# Designing a minibinder against a BadM/Rrf2 regulator

An aspartate lies among isoleucines at this site, placing a negative charge beside hydrocarbon surface, with histidines and a lysine nearby. The target is a BadM/Rrf2 family transcriptional regulator from Thermodesulfobium. All structures and outcomes here were computed, and none was checked by experiment.

Target sequence: MFKLSTKTRYGLRALCQLAQVKKGYTIPAHQLAKDQEISLSYLEQVLNVLKHHGIVESFKGPGGGYKLNVDPKKIILKDVIEILEGPVLITDCSADPSKCHRAEDCLTRALWQKIGNQVNSFLGKITLNDLVKKNCKKLCK

Starting binder: GVDWDKFFDKFKKEYVEDLEEVSKFVEELKEIAKELKDKLSKEELVRLLIMINEKEEEKFKKEGKHKYIYFFYRLRYRLEELLQ

Predicted structure:
């Protein structure tokens, strides 16, 4: 069943907060962890993955912290999800036919692949900016 | 056939038009695709373009140009879509 891990949910909450920070400012990791009610250690693991992919940048020293490297309008939700937990899959069969006893003949496999494609297509149209602005029109279509 | 002008020009306009170094790389990749489109199968060409994209990403990482890394991920995704 399609489920976002705790890692992905926490990463998205952190990114939404970072996207609301005024230009030129950063948020210290301990403050971000406190605001989002996430352990500092876990949050830093998530932010490090995002940093490796160029989505966030870290600054050391007093007054340091994290900020976005990429305009929220250019950060695709599907990319964040895949970076943090891998490809979005509906069932094991849709990803690996050998995990389905009758994958080559399974009519329901074709259905789940089609559903998975629609989910991925929808997530590929949503940006981080859409989440921050809470644009219900775009998200509710 | 893939319309390589349209494919790369759209990516450039959407993501990297204002990023000179990445834009220049995308133009180079477009010219390679156009040069080789009649010499390689679609699958062979797309996989070659993905490999070149990965090597350029590695170069940017080594040069400390981390703020551009996400766009190589995005371009890889767009190229991989052509194989589906």
């Amino acid at each position: 069943m399609f489920k976002l891990s705790t890692k992905t949910r926490y990463g998205l909450r952190a990114l939404c907060q970072l996207a609301q920070v005024k230009k030129g400012y950063t948020i210290p990791a301990h403050q971000l962890a406190k605001d989002q009610e996430i352990s500092l250690s876990y949050l830093e693991q998530v932010l490090n993955v995002l940093k490796h992919h160029g989505i966030v940048e870290s600054f050391k020293g007093p007054g340091g912290g994290y900020k976005l490297n990429v305009d929220p309008k250019k950060i695709i939700l599907k990319d964040v999800i895949e970076i943090l937990e891998g490809p979005v899959l509906i069932t094991d069969c849709s990803a690996d036919p050998s995990k389905c006893h009758r994958a080559e003949d399974c009519l329901t496999r074709a259905l789940w692949q089609k559903i998975g494609n629609q989910v991925n297509s929808f997530l590929g149209k949503i940006t981080l900016n859409d989440l921050v602005k809470k644009n219900c029109k775009k998200l509710c279509k | 056939g893939v319309d390589w002008d349209k494919f790369f020009d759209k990516f450039k306009k959407e993501y990297v038009e204002d990023l000179e170094e990445v834009s220049k790389f995308v133009e180079e990749l477009k010219e390679i695709a156009k040069e080789l489109k009649d010499k390689l199968s679609k699958e062979e060409l797309v996989r070659l373009l993905i490999m070149i994209n990965e090597k350029e990403e590695e170069k940017f990482k080594k040069e400390g140009k981390h703020k551009y890394i996400y766009f190589f991920y995005r371009l890889r995704y767009r190229l991989e879509e052509l194989l589906q």

The 84-residue binder met the target mainly through its fourth helix. Each trial made replacements in the parent, the best design up to that point.

## Trial 1: I69L and Y73I

In binder helix 4, I69 rested against target H53, while Y73 touched target D79 and I83 and hydrogen-bonded to E82. The pair of replacements was predicted to weaken binding.

Both new side chains lay against target H53. Binder K67 gained a backbone hydrogen bond to target N69, but polar links to target K74 and H52 disappeared. Neither replacement could be blamed separately.

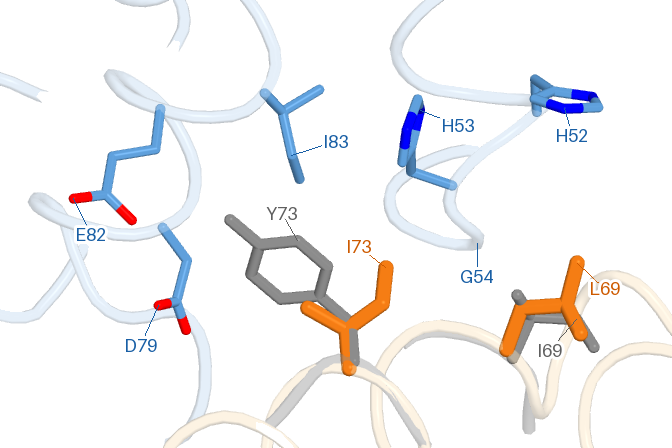
Y73I and I69L near target H53, D79, E82 and I83, with old side chains gray, new ones orange and target residues blue. Only one of the repeated predictions is pictured each time, with dashes for its possible hydrogen bonds; the text goes by what most predictions agree on, which may be fewer bonds.

## Trial 2: Y15E, Y70R, F71L and Y77S

Binder Y70 nestled among target I55, V70 and I75, hydrogen-bonding to D79 and to the H53 and I76 backbones. Binder Y15 and F71 contacted target K74, F71 also met target V70, and Y77 touched target K78. The calculation strongly disfavored this set.

No reliable pose emerged. Arginine probably suited the tyrosine's largely nonpolar surroundings poorly, although the other replacements may have contributed.

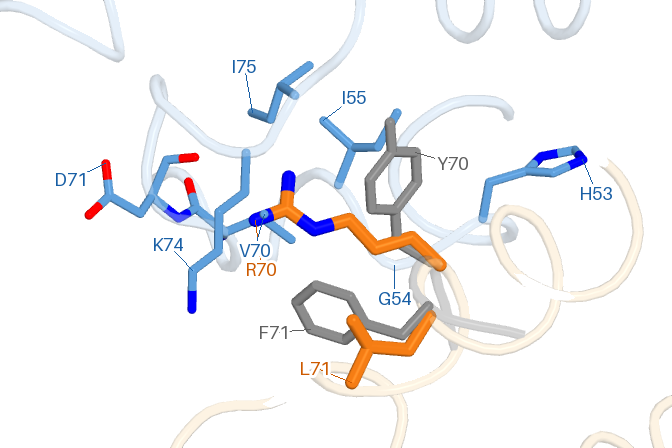
Y70R and F71L, laid onto the parent's pose, near target H53, I55, V70 and I75.

## Trial 3: E57K and Y73I

Binder E57, in helix 3, had no persistent target contact, whereas Y73 reached target D79, E82 and I83. Predicted binding was stronger, and this design became the parent.

Binder K57 made no lasting contact, and I73 sat against target H53 and I83. Binder H66 and K67 gained backbone hydrogen bonds to target G54 and N69, while polar links to target K74 and H52 were lost. A compact hydrophobic side chain may have seated helix 4 better, but Y73I was never tested alone.

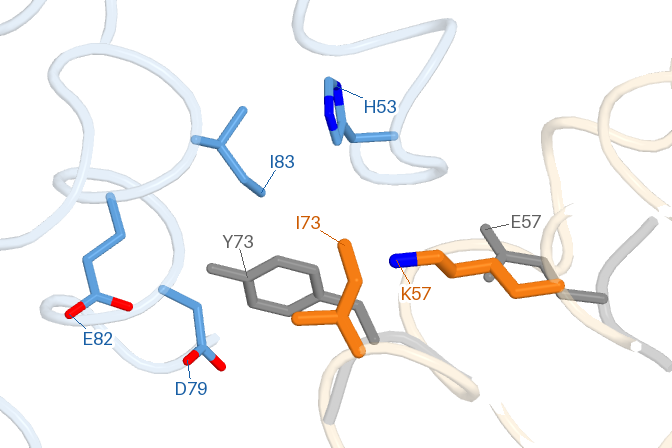
Y73I and E57K, with target H53, D79, E82 and I83.

## Trial 4: E14N, Y15F, Y70L and R74W

In binder helix 1, E14 grazed target K74 and Y15 leaned on it. Binder Y70 occupied its niche, and R74 lay against target I76 while forming a salt bridge with D79. The combination was predicted to be severely damaging.

The binder adopted another pose, with W74 against target H52 and H53 and L70 only brushing the surface. Losing both the hydroxyl and the charge that engaged target D79 plausibly unseated it.

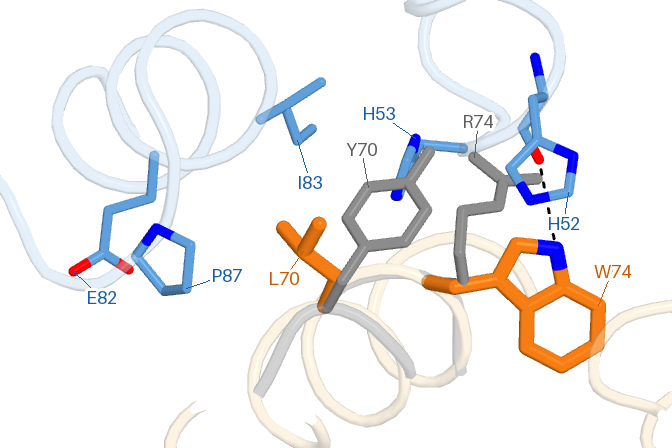
Y70L and R74W, with the parent laid onto the variant's pose, near target H52, H53, E82 and I83.

## Trial 5: K67W

Binder K67, early in helix 4, made a backbone hydrogen bond to target N69. Predicted binding was far weaker with tryptophan.

The variant had no dependable pose. Tryptophan could in principle keep a backbone bond, so the likelier cause was that lysine's flexible, positive side chain suited this spot better.

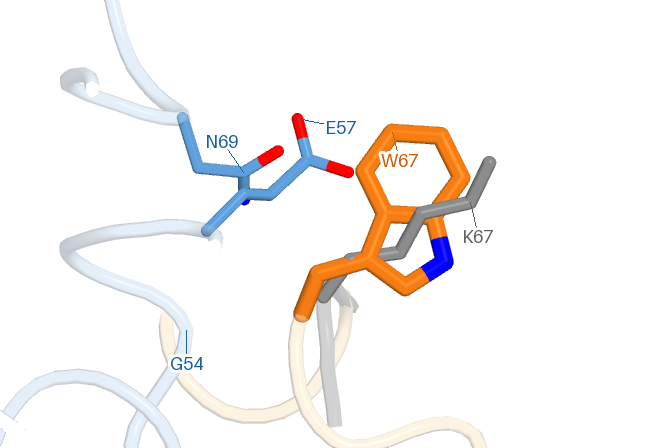
K67W, laid onto the parent's pose, near target G54, E57 and N69.

## Trial 6: I69F and Y70R

Binder I69 touched target H53, and Y70 combined nonpolar packing with hydrogen bonds. These replacements were heavily disfavored by the calculation.

The pose changed: F69 moved to target E82, G86 and P87, while R70 met target H53 and the I83 backbone. Arginine did not take over the tyrosine's niche, perhaps because burying a charge there was costly, though the bulkier F69 could also have interfered.

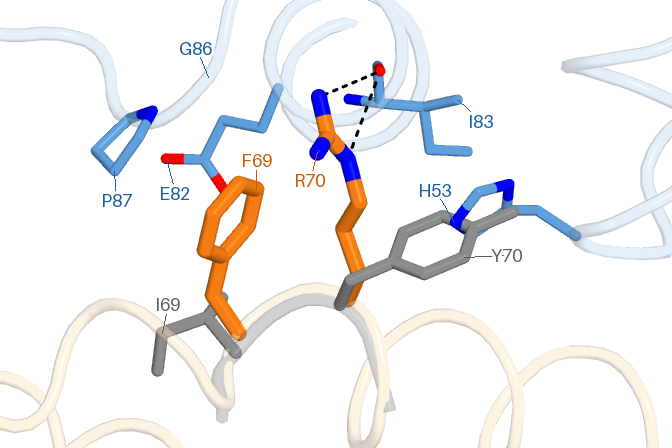
Y70R and I69F, with the parent laid onto the variant's pose, near target H53, E82, I83 and P87.

## Trial 7: R74Q

Binder R74 lay along target I76 and paired with D79. This single replacement was predicted to weaken binding sharply.

No trustworthy pose remained. Glutamine is shorter and neutral, so it presumably could not stand in for arginine's charged tip at the aspartate.

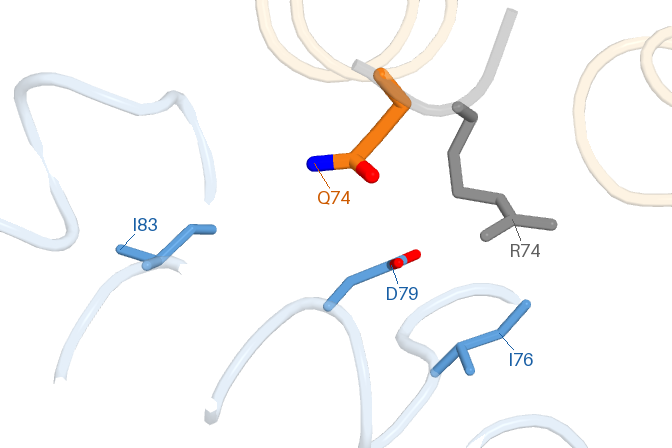
R74Q beside target I76, D79 and I83.

## Trial 8: Y77S

In this parent, binder Y77, farther along helix 4, pressed on target D79 and hydrogen-bonded to E82. Serine was predicted to be advantageous and was carried forward.

S77 made no consistent target contact in this model, so new contacts did not explain the gain. Removing the ring may have relieved crowding around target D79.

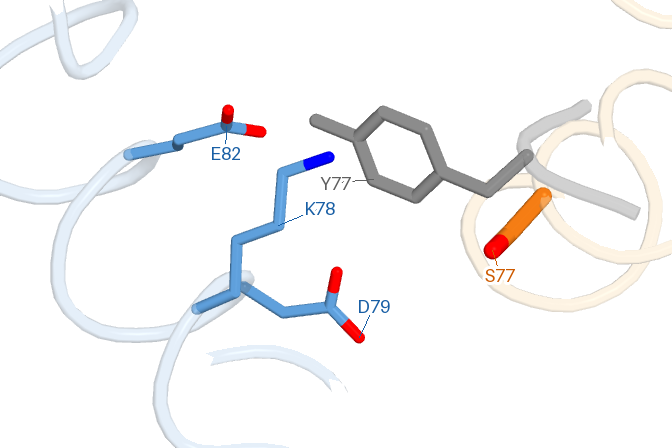
Y77S beside target K78, D79 and E82.

## Trial 9: E14Q and H66Y

Binder E14 made a backbone hydrogen bond to target K74, and H66 touched target H52 while bonding backbone to backbone with G54. The replacements were predicted to be tolerated, with no real gain, so the parent stayed.

Q14 and Y66 preserved those contacts. Backbone bonds need no particular side chain, and either ring could apparently rest on target H52.

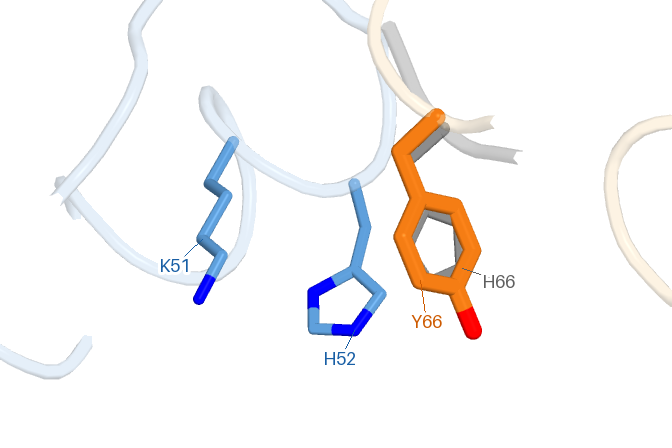
H66Y beside target K51 and H52.

## Trial 10: K12I, K61A, Y68L and R78M

None of these binder residues, spread across helices 1, 3 and 4, held a regular target contact. The calculation favored the set, which became the parent.

The new side chains also lacked steady contacts. However, binder K67 gained a salt bridge with target E57, and Y70 a hydrogen bond to the target K74 backbone. The effect was probably indirect, perhaps through the binder's own packing, and no single replacement could be credited.

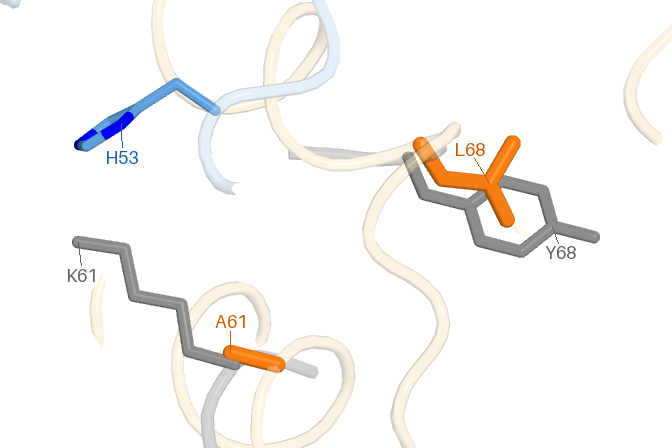
K61A and Y68L, with target H53.

## Trial 11: V16L and I69L

Binder V16, in helix 1, had no sustained target contact, and I69 met target H53. Predicted binding was much weaker.

L69 still met target H53 and L16 stayed off the interface, leaving the loss unexplained by contacts. Both designs containing I69L fared worse, hinting that isoleucine's shape mattered, but each carried another replacement.

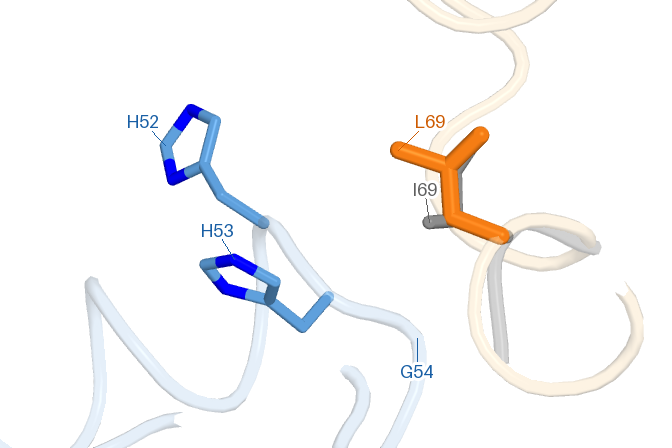
I69L beside target H52, H53 and G54.

## Trial 12: R74K

Binder R74 still rested on target I76 and formed its salt bridge with D79. Lysine was predicted to be highly damaging.

Binder K74 kept the I76 contact but lost the salt bridge. Positive charge alone was apparently insufficient: arginine's longer reach and flat guanidinium group probably matched the carboxylate better.

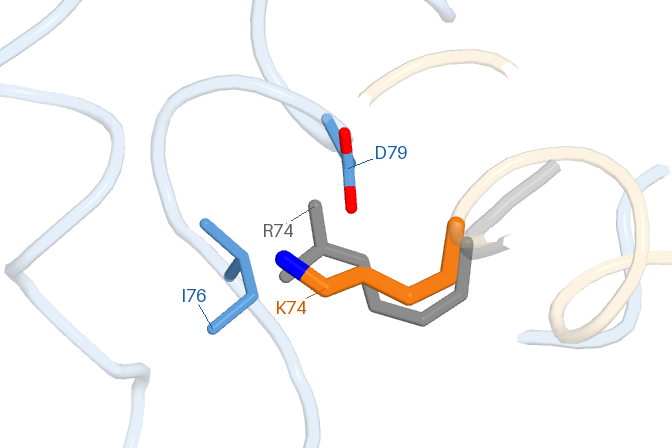
R74K beside target I76 and D79.

## Trial 13: H66Q and R74I

Binder H66 contacted target H52 and G54, while R74 engaged target I76 and D79. The calculation disfavored this pair by a wide margin.

No convincing pose was found. Isoleucine cannot form a salt bridge, which could account for the result and left the effect of H66Q unknown.

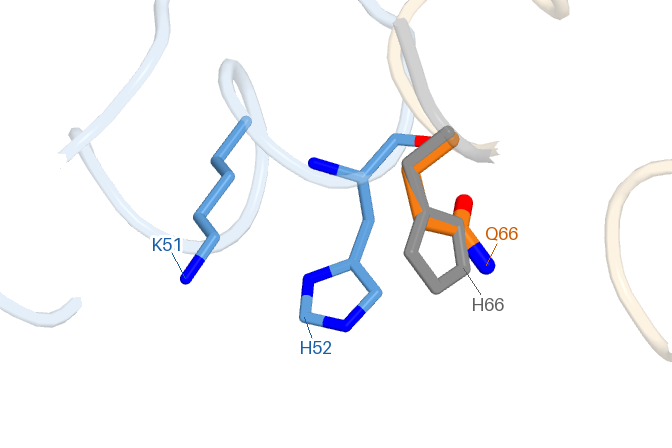
H66Q, laid onto the parent's pose, near target K51 and H52.

## Trial 14: F71Y and L75N

In binder helix 4, F71 sat against target V70, and L75 had no stable target contact. Predicted binding was essentially unchanged, and the parent was retained.

Y71 only skimmed target N69 and V70, and N75 remained off the interface. This edge of the site seemed to have room for an added hydroxyl.

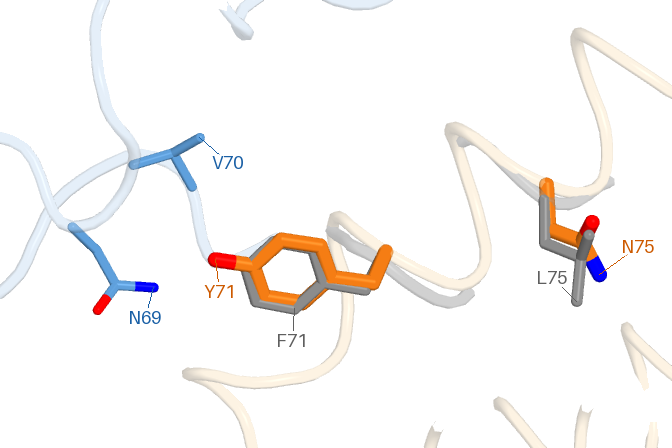
F71Y and L75N, with target N69 and V70.

## Trial 15: E14Y, Y15Q, K67L and F71L

Binder E14 now formed a salt bridge with target K74, which Y15 also touched. Binder K67 engaged target E57 and N69, and F71 met target V70. Together the replacements were predicted to weaken binding greatly.

The pose became uncertain. Removing the charged partners of target K74 and E57 was a plausible cause, as was losing aromatic packing.

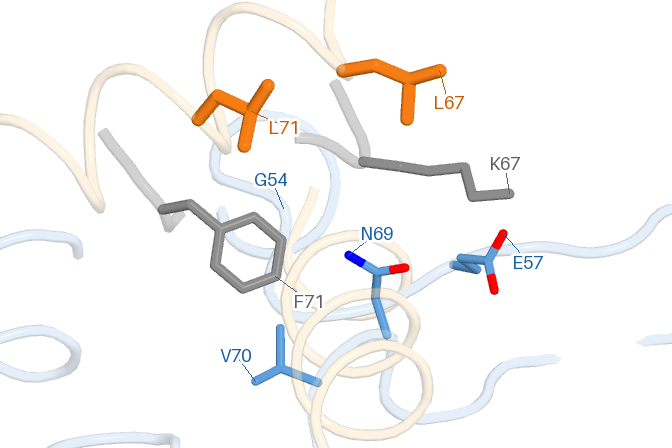
K67L and F71L, laid onto the parent's pose, near target E57, N69 and V70.

## Trial 16: E14M, K67R, F71L and R74F

Binder E14, K67 and R74 paired with target K74, E57 and D79, respectively, and F71 touched target V70. This variant was strongly disfavored by the calculation.

It yielded no credible pose. Phenylalanine could not replace arginine's charge pairing, so little could be concluded about the milder K67R.

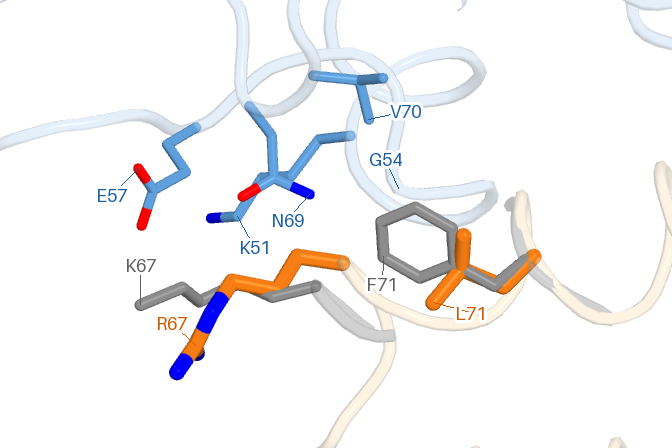
K67R and F71L, laid onto the parent's pose, near target E57, N69 and V70.

## Trial 17: E14D, K67E, I73F and R74A

Binder E14, K67 and R74 held the same salt bridges, while I73 lay against target H53, D79 and I83. Predicted binding was far weaker.

The binder's placement was again unresolved. Alanine removed a partner of target D79, and glutamate at binder position 67 would probably repel target E57, though neither effect was isolated.

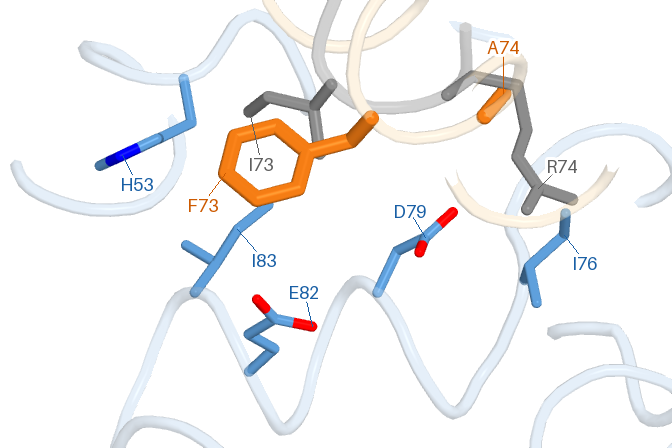
I73F and R74A near target H53, I76, D79 and I83.

## What the target wants from a binder

The best design came from trial 10 and carried K12I, E57K, K61A, Y68L, Y73I, Y77S and R78M. Its interface was modelled with confidence, and its predicted binding was far stronger than that of the starting binder.

Final binder: GVDWDKFFDKFIKEYVEDLEEVSKFVEELKEIAKELKDKLSKEELVRLLIMINEKEKEKFAKEGKHKLIYFFIRLRSMLEELLQ

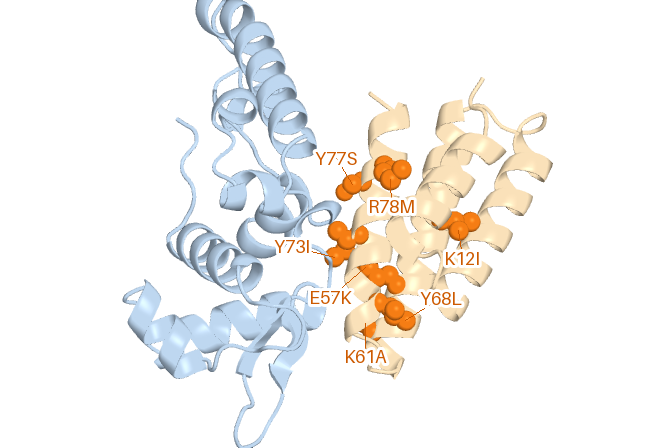
The final complex, with the target pale blue, the binder pale orange and side chains that differ from the start as orange spheres.

The predictions favored a helix organized around target D79. The clearest requirement was arginine at binder position 74, spanning target I76 and pairing with that aspartate. Binder Y70 supplied a ring for the nonpolar niche and a hydroxyl for hydrogen bonding, although it was only ever replaced alongside other residues. Small, polar serine was preferred to tyrosine at binder position 77, and in the final model it too hydrogen-bonded to target D79.

Around this center, the favored design placed binder I69 and I73 against target H53, and K67 beside target E57 and N69. Binder E14 and Y15 met target K74. Positions 66 and 71 of the binder accepted tyrosine in place of their original rings.

The calculations argued against replacing binder R74, even with lysine, and against tryptophan at position 67. More tentatively, they discouraged replacing binder Y70 or putting leucine at positions 69 and 71.